User: The target is an N-acetyltransferase from Muribaculaceae: MMVQKQVWHRRTRYLIVTQNAATVQLELYKEPQDPDGVTAFICCLWVNEEERKHGHAGRLLDRAEEIAAREGHKRVHLEWCSLDSPQWVLEWYLRRGYEEQEFGHNSSLLVKELNQIK

The starting design is an 86-residue minibinder: SINKDEELTLAQFQYLMMSLFGDVSAEEGVKLFEKLLGRKVSEDEAEKIADEIEYEIKKVFKSSPKGKVPLSKLIEVMEEVLKKFA

Here is the predicted structure of the unmutated complex.
């Protein structure tokens, strides 16, 4: 698993990648993002079709959450979109400790409180 | 020596770019884009260029039937973005 840190003016981005299988992105903002106060956001979770069901998504999500906690963030957000993701993906996030913070017509903003893991 | 006709997934492309460049800072982004564009670039503009490159790369992968894209196409996409900022 490889992690790349990108330090920008208003945010730090972490790209977290397995060599041949999967990728996820973590955005850490210097200021809370309106209107929901997001400071840590997980996005662009993608697993190669032939590598699915090997636990890559869960490992990437765990690593992103671990980085966010290490960097002092108390919670992390992500978005589930009903237009491009099946219902079982939302249920998978909920089983991993995410809760729905806000409902839209086609999306939900999910949040997970991070335990100061390390 | 990477074969430019080789097809890559997004994860493979990102792994390759990480291996070539390592971590990235706004300062390093400014220097790179100033060299490529031949003009001054602010930190905010460097971030915008990097974001647009990432957006267009991901868009190409999303439209790929098998989630694989030739490296030559990925290079072409990055060059097209840079031309917008020239």
């Amino acid at each position: 698993m490889m992690v790349q840190k990108q330090v920008w003016h208003r945010r730090t981005r972490y790209l977290i990648v397995t060599q041949n299988a999967a990728t996820v992105q973590l955005e850490l903002y210097k200021e809370p993002q309106d209107p929901d106060g997001v400071t840590a956001f997980i996005c662009c979770l993608w697993v190669n079709e032939e590598e699915r069901k090997h636990g890559h998504a869960g490992r990437l999500l765990d690593r992103a959450e671990e980085i966010a906690a290490r960097e002092g963030h108390k919670r992390v957000h992500l978005e589930w979109c009903s237009l491009d993701s099946p219902q079982w993906v939302l249920e998978w996030y909920l089983r991993r400790g995410y809760e729905e913070q806000e409902f839209g017509h086609n999306s939900s903003l999910l949040v997970k409180e991070l335990n100061q893991i390390k | 020596s990477i074969n430019k006709d080789e097809e890559l997934t997004l994860a493979q492309f990102q792994y390759l770019m990480m291996s070539l460049f390592g971590d990235v800072s706004a300062e390093e982004g400014v220097k790179l884009f100033e060299k490529l564009l031949g003009r001054k670039v602010s930190e905010d503009e460097a971030e915008k260029i990097a974001d647009e490159i990432e957006y267009e790369i991901k868009k190409v992968f999303k439209s790929s039937p098998k989630g694989k894209v030739p490296l030559s196409k990925l290079i072409e996409v990055m060059e097209e973005v840079l031309k917008k900022f020239a």

Where does it sit?

Advisor: Every structure and binding effect here is a computed prediction, not a measurement. The site consists mostly of strands and their connecting loops. The binder's first helix lies across target Met2, Val17, Thr23 and Trp46, and the following loop pairs its backbone with target Lys5 and Val7. The third helix presents acidic side chains to target Arg11 and Arg13, while several binder residues surround target Trp8.

User: Call the best binder so far the parent sequence. What happens when it receives p.Leu10Lys, p.Ala46Leu, p.Asp51Asn and p.Glu54Leu?

Advisor: The variant is far less likely to bind, by the model, and cannot be placed reliably. Binder Asp51 and Glu54 lose the charges that pair with target Arg11 and Arg13, and a charged lysine replaces the leucine resting on target Thr23 and Trp46. Either could be costly, but this step cannot separate them.

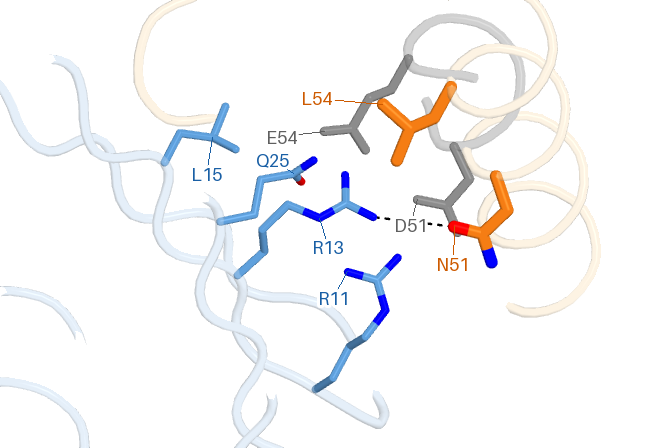
Binder changes p.Asp51Asn and p.Glu54Leu near target Arg11 and Arg13, with old side chains gray, new ones orange and target residues blue. Only one of the repeated predictions is pictured each time, with dashes for its possible hydrogen bonds; the text follows the consensus of the predictions, so the two can differ.

User: What about p.Leu10Phe with p.Glu54Met?

Advisor: This design is predicted to bind more weakly. Phenylalanine touches target Thr23 and Trp46 as leucine does, but methionine gives up the salt bridge to target Arg13 and finds no lasting partner. Binder Gln14 also loses its hydrogen bond to target Thr23, perhaps because the larger ring shifts the helix.

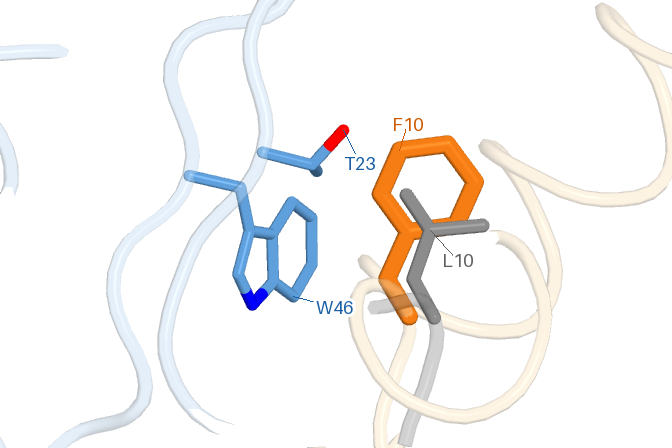
Binder change p.Leu10Phe beside target Thr23 and Trp46.

User: How do p.Tyr15Ile and p.Val24Ile fare?

Advisor: They are predicted to be harmless but bring no gain, so the parent sequence stays. Binder Ile15 still covers target Met2 and Val17, dropping only Gln19. Binder Ile24 keeps the hydrogen bonds to target Lys5 and Val7, which use backbone atoms, and like valine it suits an extended chain.

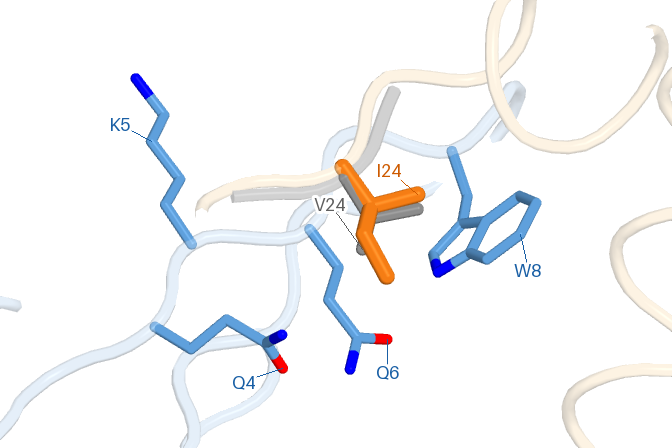
Binder change p.Val24Ile near target Lys5, Gln6 and Trp8.

User: The next step combines p.Thr9Ser, p.Gly22Asn, p.Asp23Glu and p.Glu47Met. What follows?

Advisor: The modelled interface deteriorates sharply, leaving no trustworthy arrangement. In the parent sequence, Glu47 lies against target Trp8 and forms a salt bridge with target Arg11, which methionine cannot make. Binder Gly22 and Asp23 hydrogen-bond to target Gln4 and Lys5, so two patches may be disturbed at once.

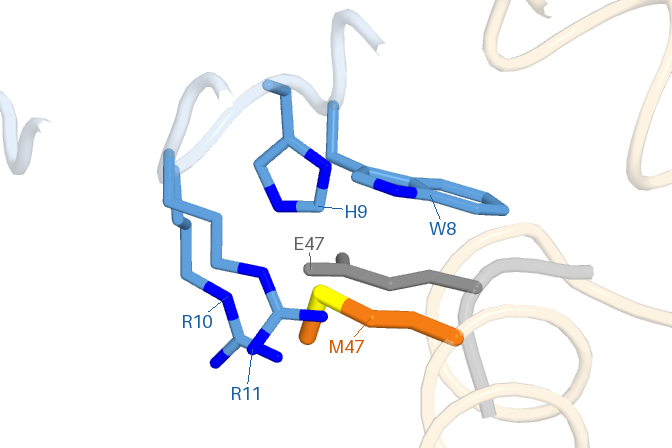
Binder change p.Glu47Met beside target Trp8 and Arg11.

User: And p.Tyr15Ala with p.Met18Ile?

Advisor: This is expected to be a stronger binder, and it becomes the parent sequence. Binder Ala15 only grazes target Met2 and Val17, where tyrosine packs. Binder Ile18 retains target Met2 and Gln4 but gives up Leu15 and Val17. Lost contacts do not explain a gain, though compact side chains may let the helix settle more easily, and alanine favors helices.

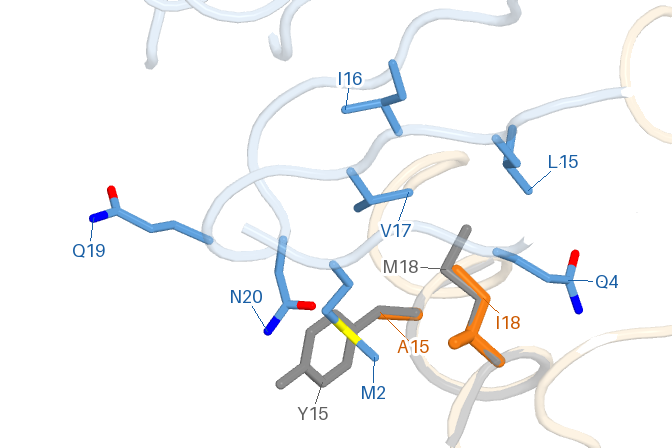
Binder changes p.Met18Ile and p.Tyr15Ala near target Met2, Gln4, Leu15 and Val17.

User: What do p.Ile18Thr and p.Glu47Tyr do?

Advisor: Together they are predicted to be very harmful, and the binder's position becomes uncertain. Threonine puts a hydroxyl where isoleucine meets target Met2 and Gln4. Tyrosine removes the charge facing target Arg11 and adds bulk beside target Trp8. Both are plausible causes.

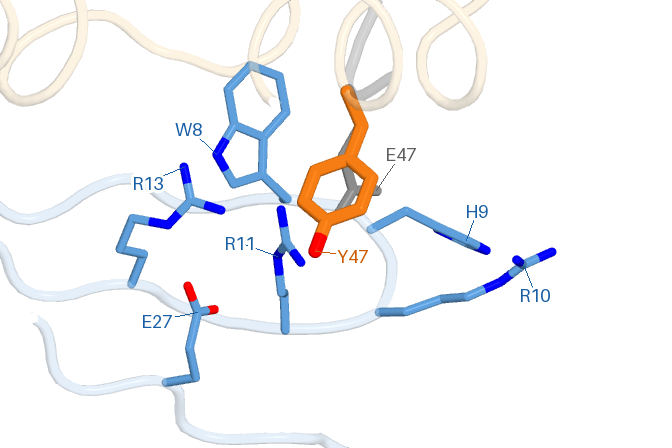
Binder change p.Glu47Tyr, laid onto the earlier design's pose, near target Trp8 and Arg11.

User: Suppose the changes are p.Leu10Phe, p.Ala11Val, p.Asp23Glu and p.Glu54Val.

Advisor: That variant is predicted to bind much more weakly. Binder Val11 adds packing on target Asn20 and Asn48, but binder Glu23 loses the hydrogen bond to target Lys5, and binder Val54 cannot pair with target Arg13. Binder Val24 also stops packing on target Gln6 and Trp8. Extra contact at the helix apparently cannot offset these losses.

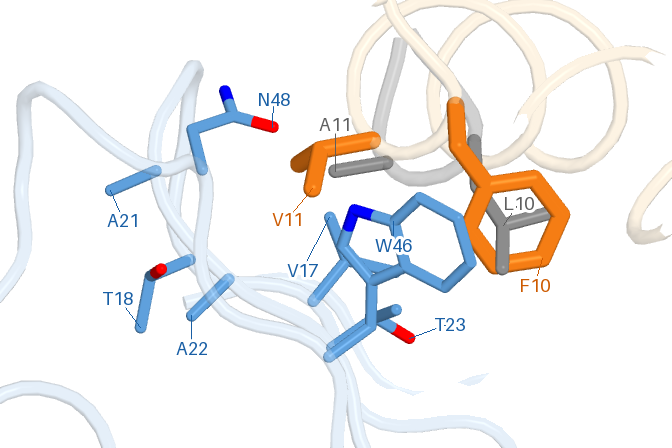
Binder changes p.Ala11Val and p.Leu10Phe near target Ala21, Ala22, Trp46 and Asn48.

User: How about p.Gly29Ala and p.Lys68Arg?

Advisor: The modelled interface improves, and both changes are carried forward. Neither original residue holds a steady contact with the target. Now the methyl group of binder Ala29, in the second helix, rests on target Trp8, while binder Arg68 reaches from a loop to form a salt bridge with target Glu50. Either or both could account for the gain.

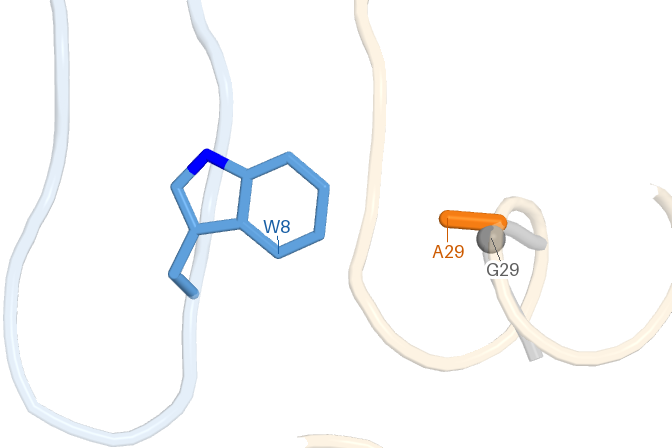
Binder change p.Gly29Ala beside target Trp8.

User: What comes of p.Asp23Gln, p.Asp44His, p.Glu54Asn and p.Lys58Val?

Advisor: The result is expected to be a weaker binder. Binder Gln23 hydrogen-bonds to the backbone of target Val3 as well as Lys5. Binder Asn54 trades the salt bridge with target Arg13 for a hydrogen bond to target Gln25, a partner that binder position 58 loses. The contacts give no clear cause, although removing three acids near a basic surface may matter.

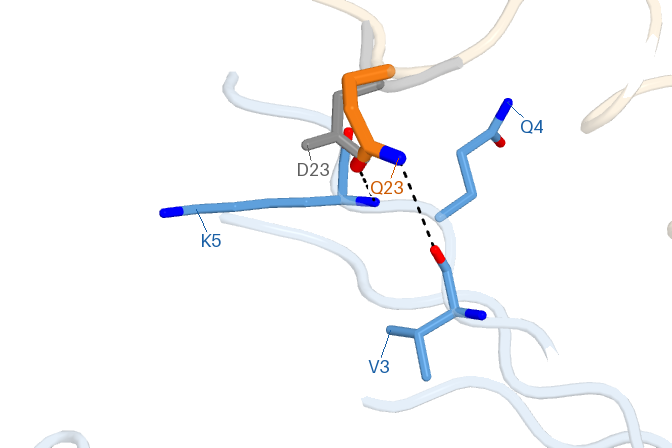
Binder change p.Asp23Gln beside target Val3, Gln4 and Lys5.

User: And a step with p.Gln12Leu, p.Ile18Leu, p.Glu43Asn and p.Glu47Trp?

Advisor: By the model, this design is much less likely to bind, and no dependable complex emerges. The leucines alter side chains that touch target Asn20, Met2 and Gln4, while binder Glu43 has only a glancing contact with target His9 to lose. Suspicion falls again on replacing binder Glu47, the partner of target Arg11, though that change is not isolated.

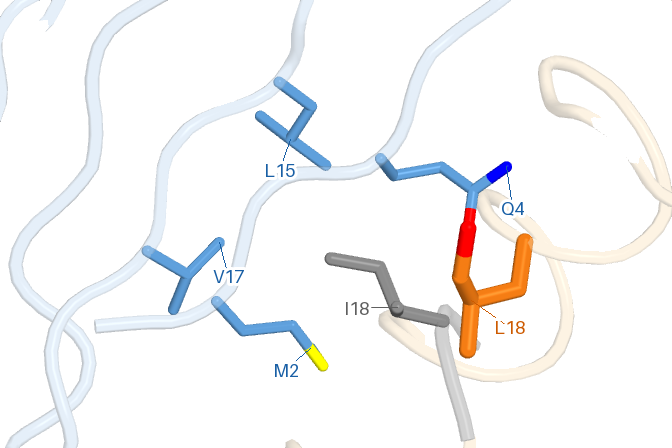
Binder change p.Ile18Leu near target Met2, Gln4, Leu15 and Val17.

User: What is the effect of p.Gly22Asn with p.Asp23Tyr?

Advisor: The modelled interface deteriorates badly. The loop's hydrogen bonds to target Gln4 and Lys5 disappear, and binder Tyr23 engages target Gln6 and Trp8 instead. Binder residues 9 to 11 lose contacts too, suggesting that the whole binder shifts. The loop may depend on glycine's backbone freedom, aspartate's short polar side chain, or both.

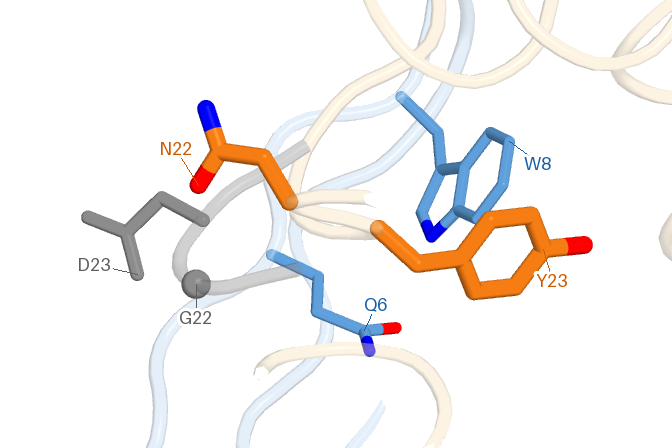
Binder changes p.Asp23Tyr and p.Gly22Asn near target Gln6 and Trp8, with the old binder laid onto the new pose.

User: Consider p.Leu10Ile, p.Ser25Leu, p.Glu43Gln and p.Glu54Asp.

Advisor: Predicted binding is about the same, and the parent sequence is kept. Binder Ile10 holds target Trp46 but loses Thr23, binder Leu25 gains packing on target Val7, and binder position 43 remains marginal. The shorter binder Asp54 hardly reaches target Arg13, so that salt bridge may be dispensable, unless the new packing compensates.

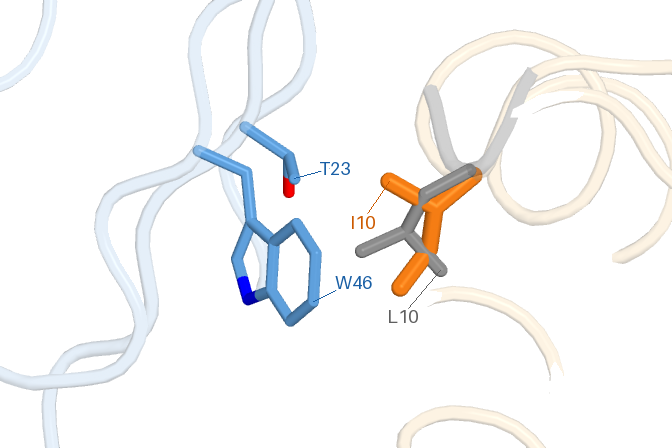
Binder change p.Leu10Ile beside target Thr23 and Trp46.

User: What about p.Gln14His and p.Ala26Gly?

Advisor: The pair is predicted to be harmless, with no advantage to carry forward. Histidine reproduces glutamine's packing on target Leu15 and Thr23 and its hydrogen bond to the latter. Glycine keeps the backbone bond to target Val7 but loses target Trp8. New contacts, such as binder Ile18 on target Leu15, may balance that loss.

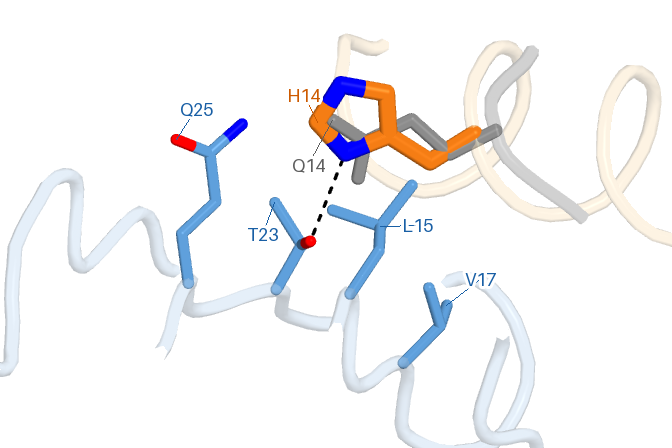
Binder change p.Gln14His near target Leu15 and Thr23.

User: And if p.Gln14His comes with p.Ser19Lys, p.Ser25Thr and p.Lys58Ile?

Advisor: This design is predicted to bind more tightly and becomes the parent sequence. Binder His14 preserves the bond to target Thr23, and binder Lys19 lies against target Met2, which serine scarcely reaches. Binder Thr25 still only brushes target Val7. Binder Ile58 stays on target Cys44, while binder Glu54 takes over the hydrogen bond to target Gln25 and gives up its salt bridge. Better packing may explain the gain, but no single change can be credited.

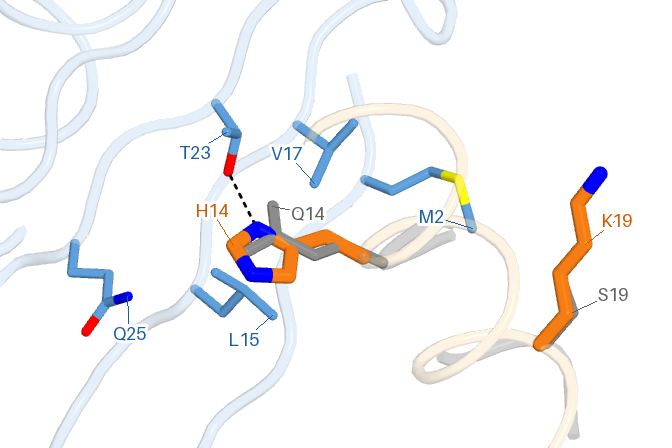
Binder changes p.Gln14His and p.Ser19Lys near target Met2, Leu15 and Thr23.

User: How does p.Ile18Phe with p.Asp23Tyr turn out?

Advisor: It is expected to be a far weaker binder. Tyrosine loses the hydrogen bond to target Lys5 and only skims the strand. Phenylalanine exchanges target Leu15 for Val3, and binder Lys19 comes off target Met2. The rings may be too bulky here, and a new salt bridge between binder Lys62 and target Asp84 does not rescue the design.

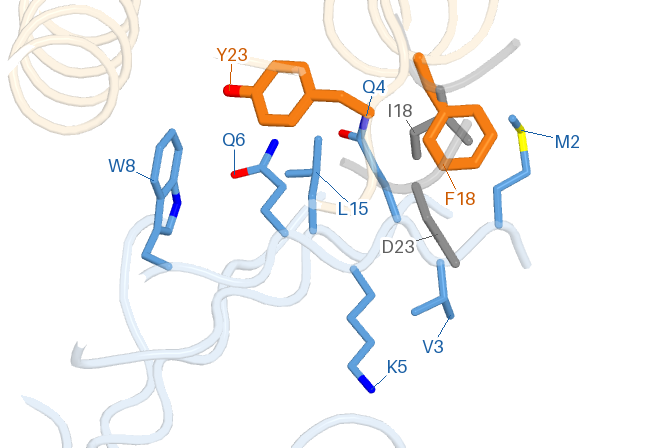
Binder changes p.Ile18Phe and p.Asp23Tyr near target Met2, Gln4, Lys5 and Trp8.

User: What happens with p.Thr9Leu, p.Leu10Thr, p.Glu47Ile and p.Phe61Tyr?

Advisor: The combination is predicted to be severely harmful, with no credible placement on the target. Leucine lacks the hydroxyl of binder Thr9, which hydrogen-bonds to target Asn48, and isoleucine cannot form the salt bridge with target Arg11. Two binder residues lying on target Trp46, Leu10 and Phe61, also become more polar, so the cause remains open.

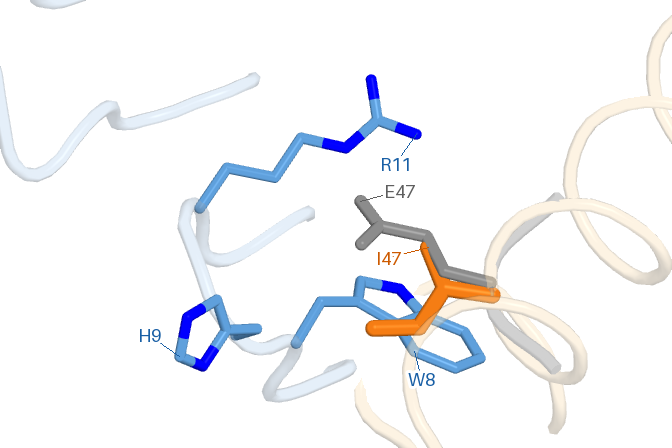
Binder change p.Glu47Ile, laid onto the earlier design's pose, near target Trp8 and Arg11.

User: And p.Asp23Thr with p.Lys62Val?

Advisor: This variant is less likely to bind, by the model. Valine touches target Trp46 as lysine does. Threonine stays against target Lys5 but no longer hydrogen-bonds to its backbone, which is the likelier cause, though the two changes are not separated.

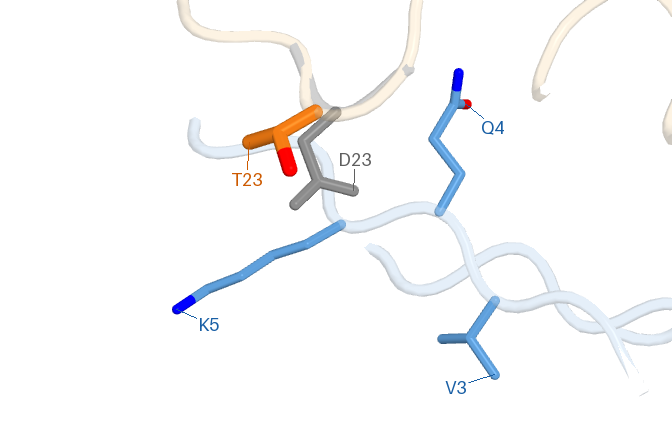
Binder change p.Asp23Thr beside target Val3, Gln4 and Lys5.

User: Which design comes out best overall?

Advisor: The one carrying p.Gln14His, p.Tyr15Ala, p.Met18Ile, p.Ser19Lys, p.Ser25Thr, p.Gly29Ala, p.Lys58Ile and p.Lys68Arg. It is predicted to bind far more tightly than the starting design, with a confidently modelled interface. Its sequence is: SINKDEELTLAQFHALMIKLFGDVTAEEAVKLFEKLLGRKVSEDEAEKIADEIEYEIIKVFKSSPKGRVPLSKLIEVMEEVLKKFA

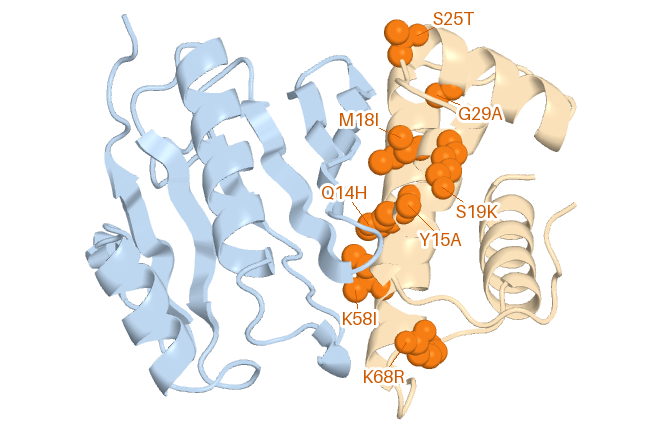
The final complex, with the target pale blue, the binder pale orange and side chains that differ from the start as orange spheres.

User: So what does this target want from a binder?

Advisor: The predictions favor acids at binder positions 47 and 51, facing target Arg11 and Arg13. They also favor binder Gly22 and Asp23 leading into backbone pairing with target Lys5 and Val7, with valine or isoleucine at binder position 24. Every variant replacing those acids or that glycine fares worse, though always alongside other changes. The salt bridge from binder Glu54 appears optional.

On the binder's first helix, they favor leucine or isoleucine at 10 against target Trp46, glutamine or histidine at 14 to hydrogen-bond with target Thr23, and compact Ala15 and Ile18 over target Met2. Binder Ala29 on target Trp8, binder Arg68 opposite target Glu50, and binder Lys19 and Ile58 all belong to favorable combinations. The predictions argue against aromatic rings at binder positions 10, 18 and 23, and against trading the loop's hydrogen bonds or the charge facing target Arg11 for more hydrophobic bulk.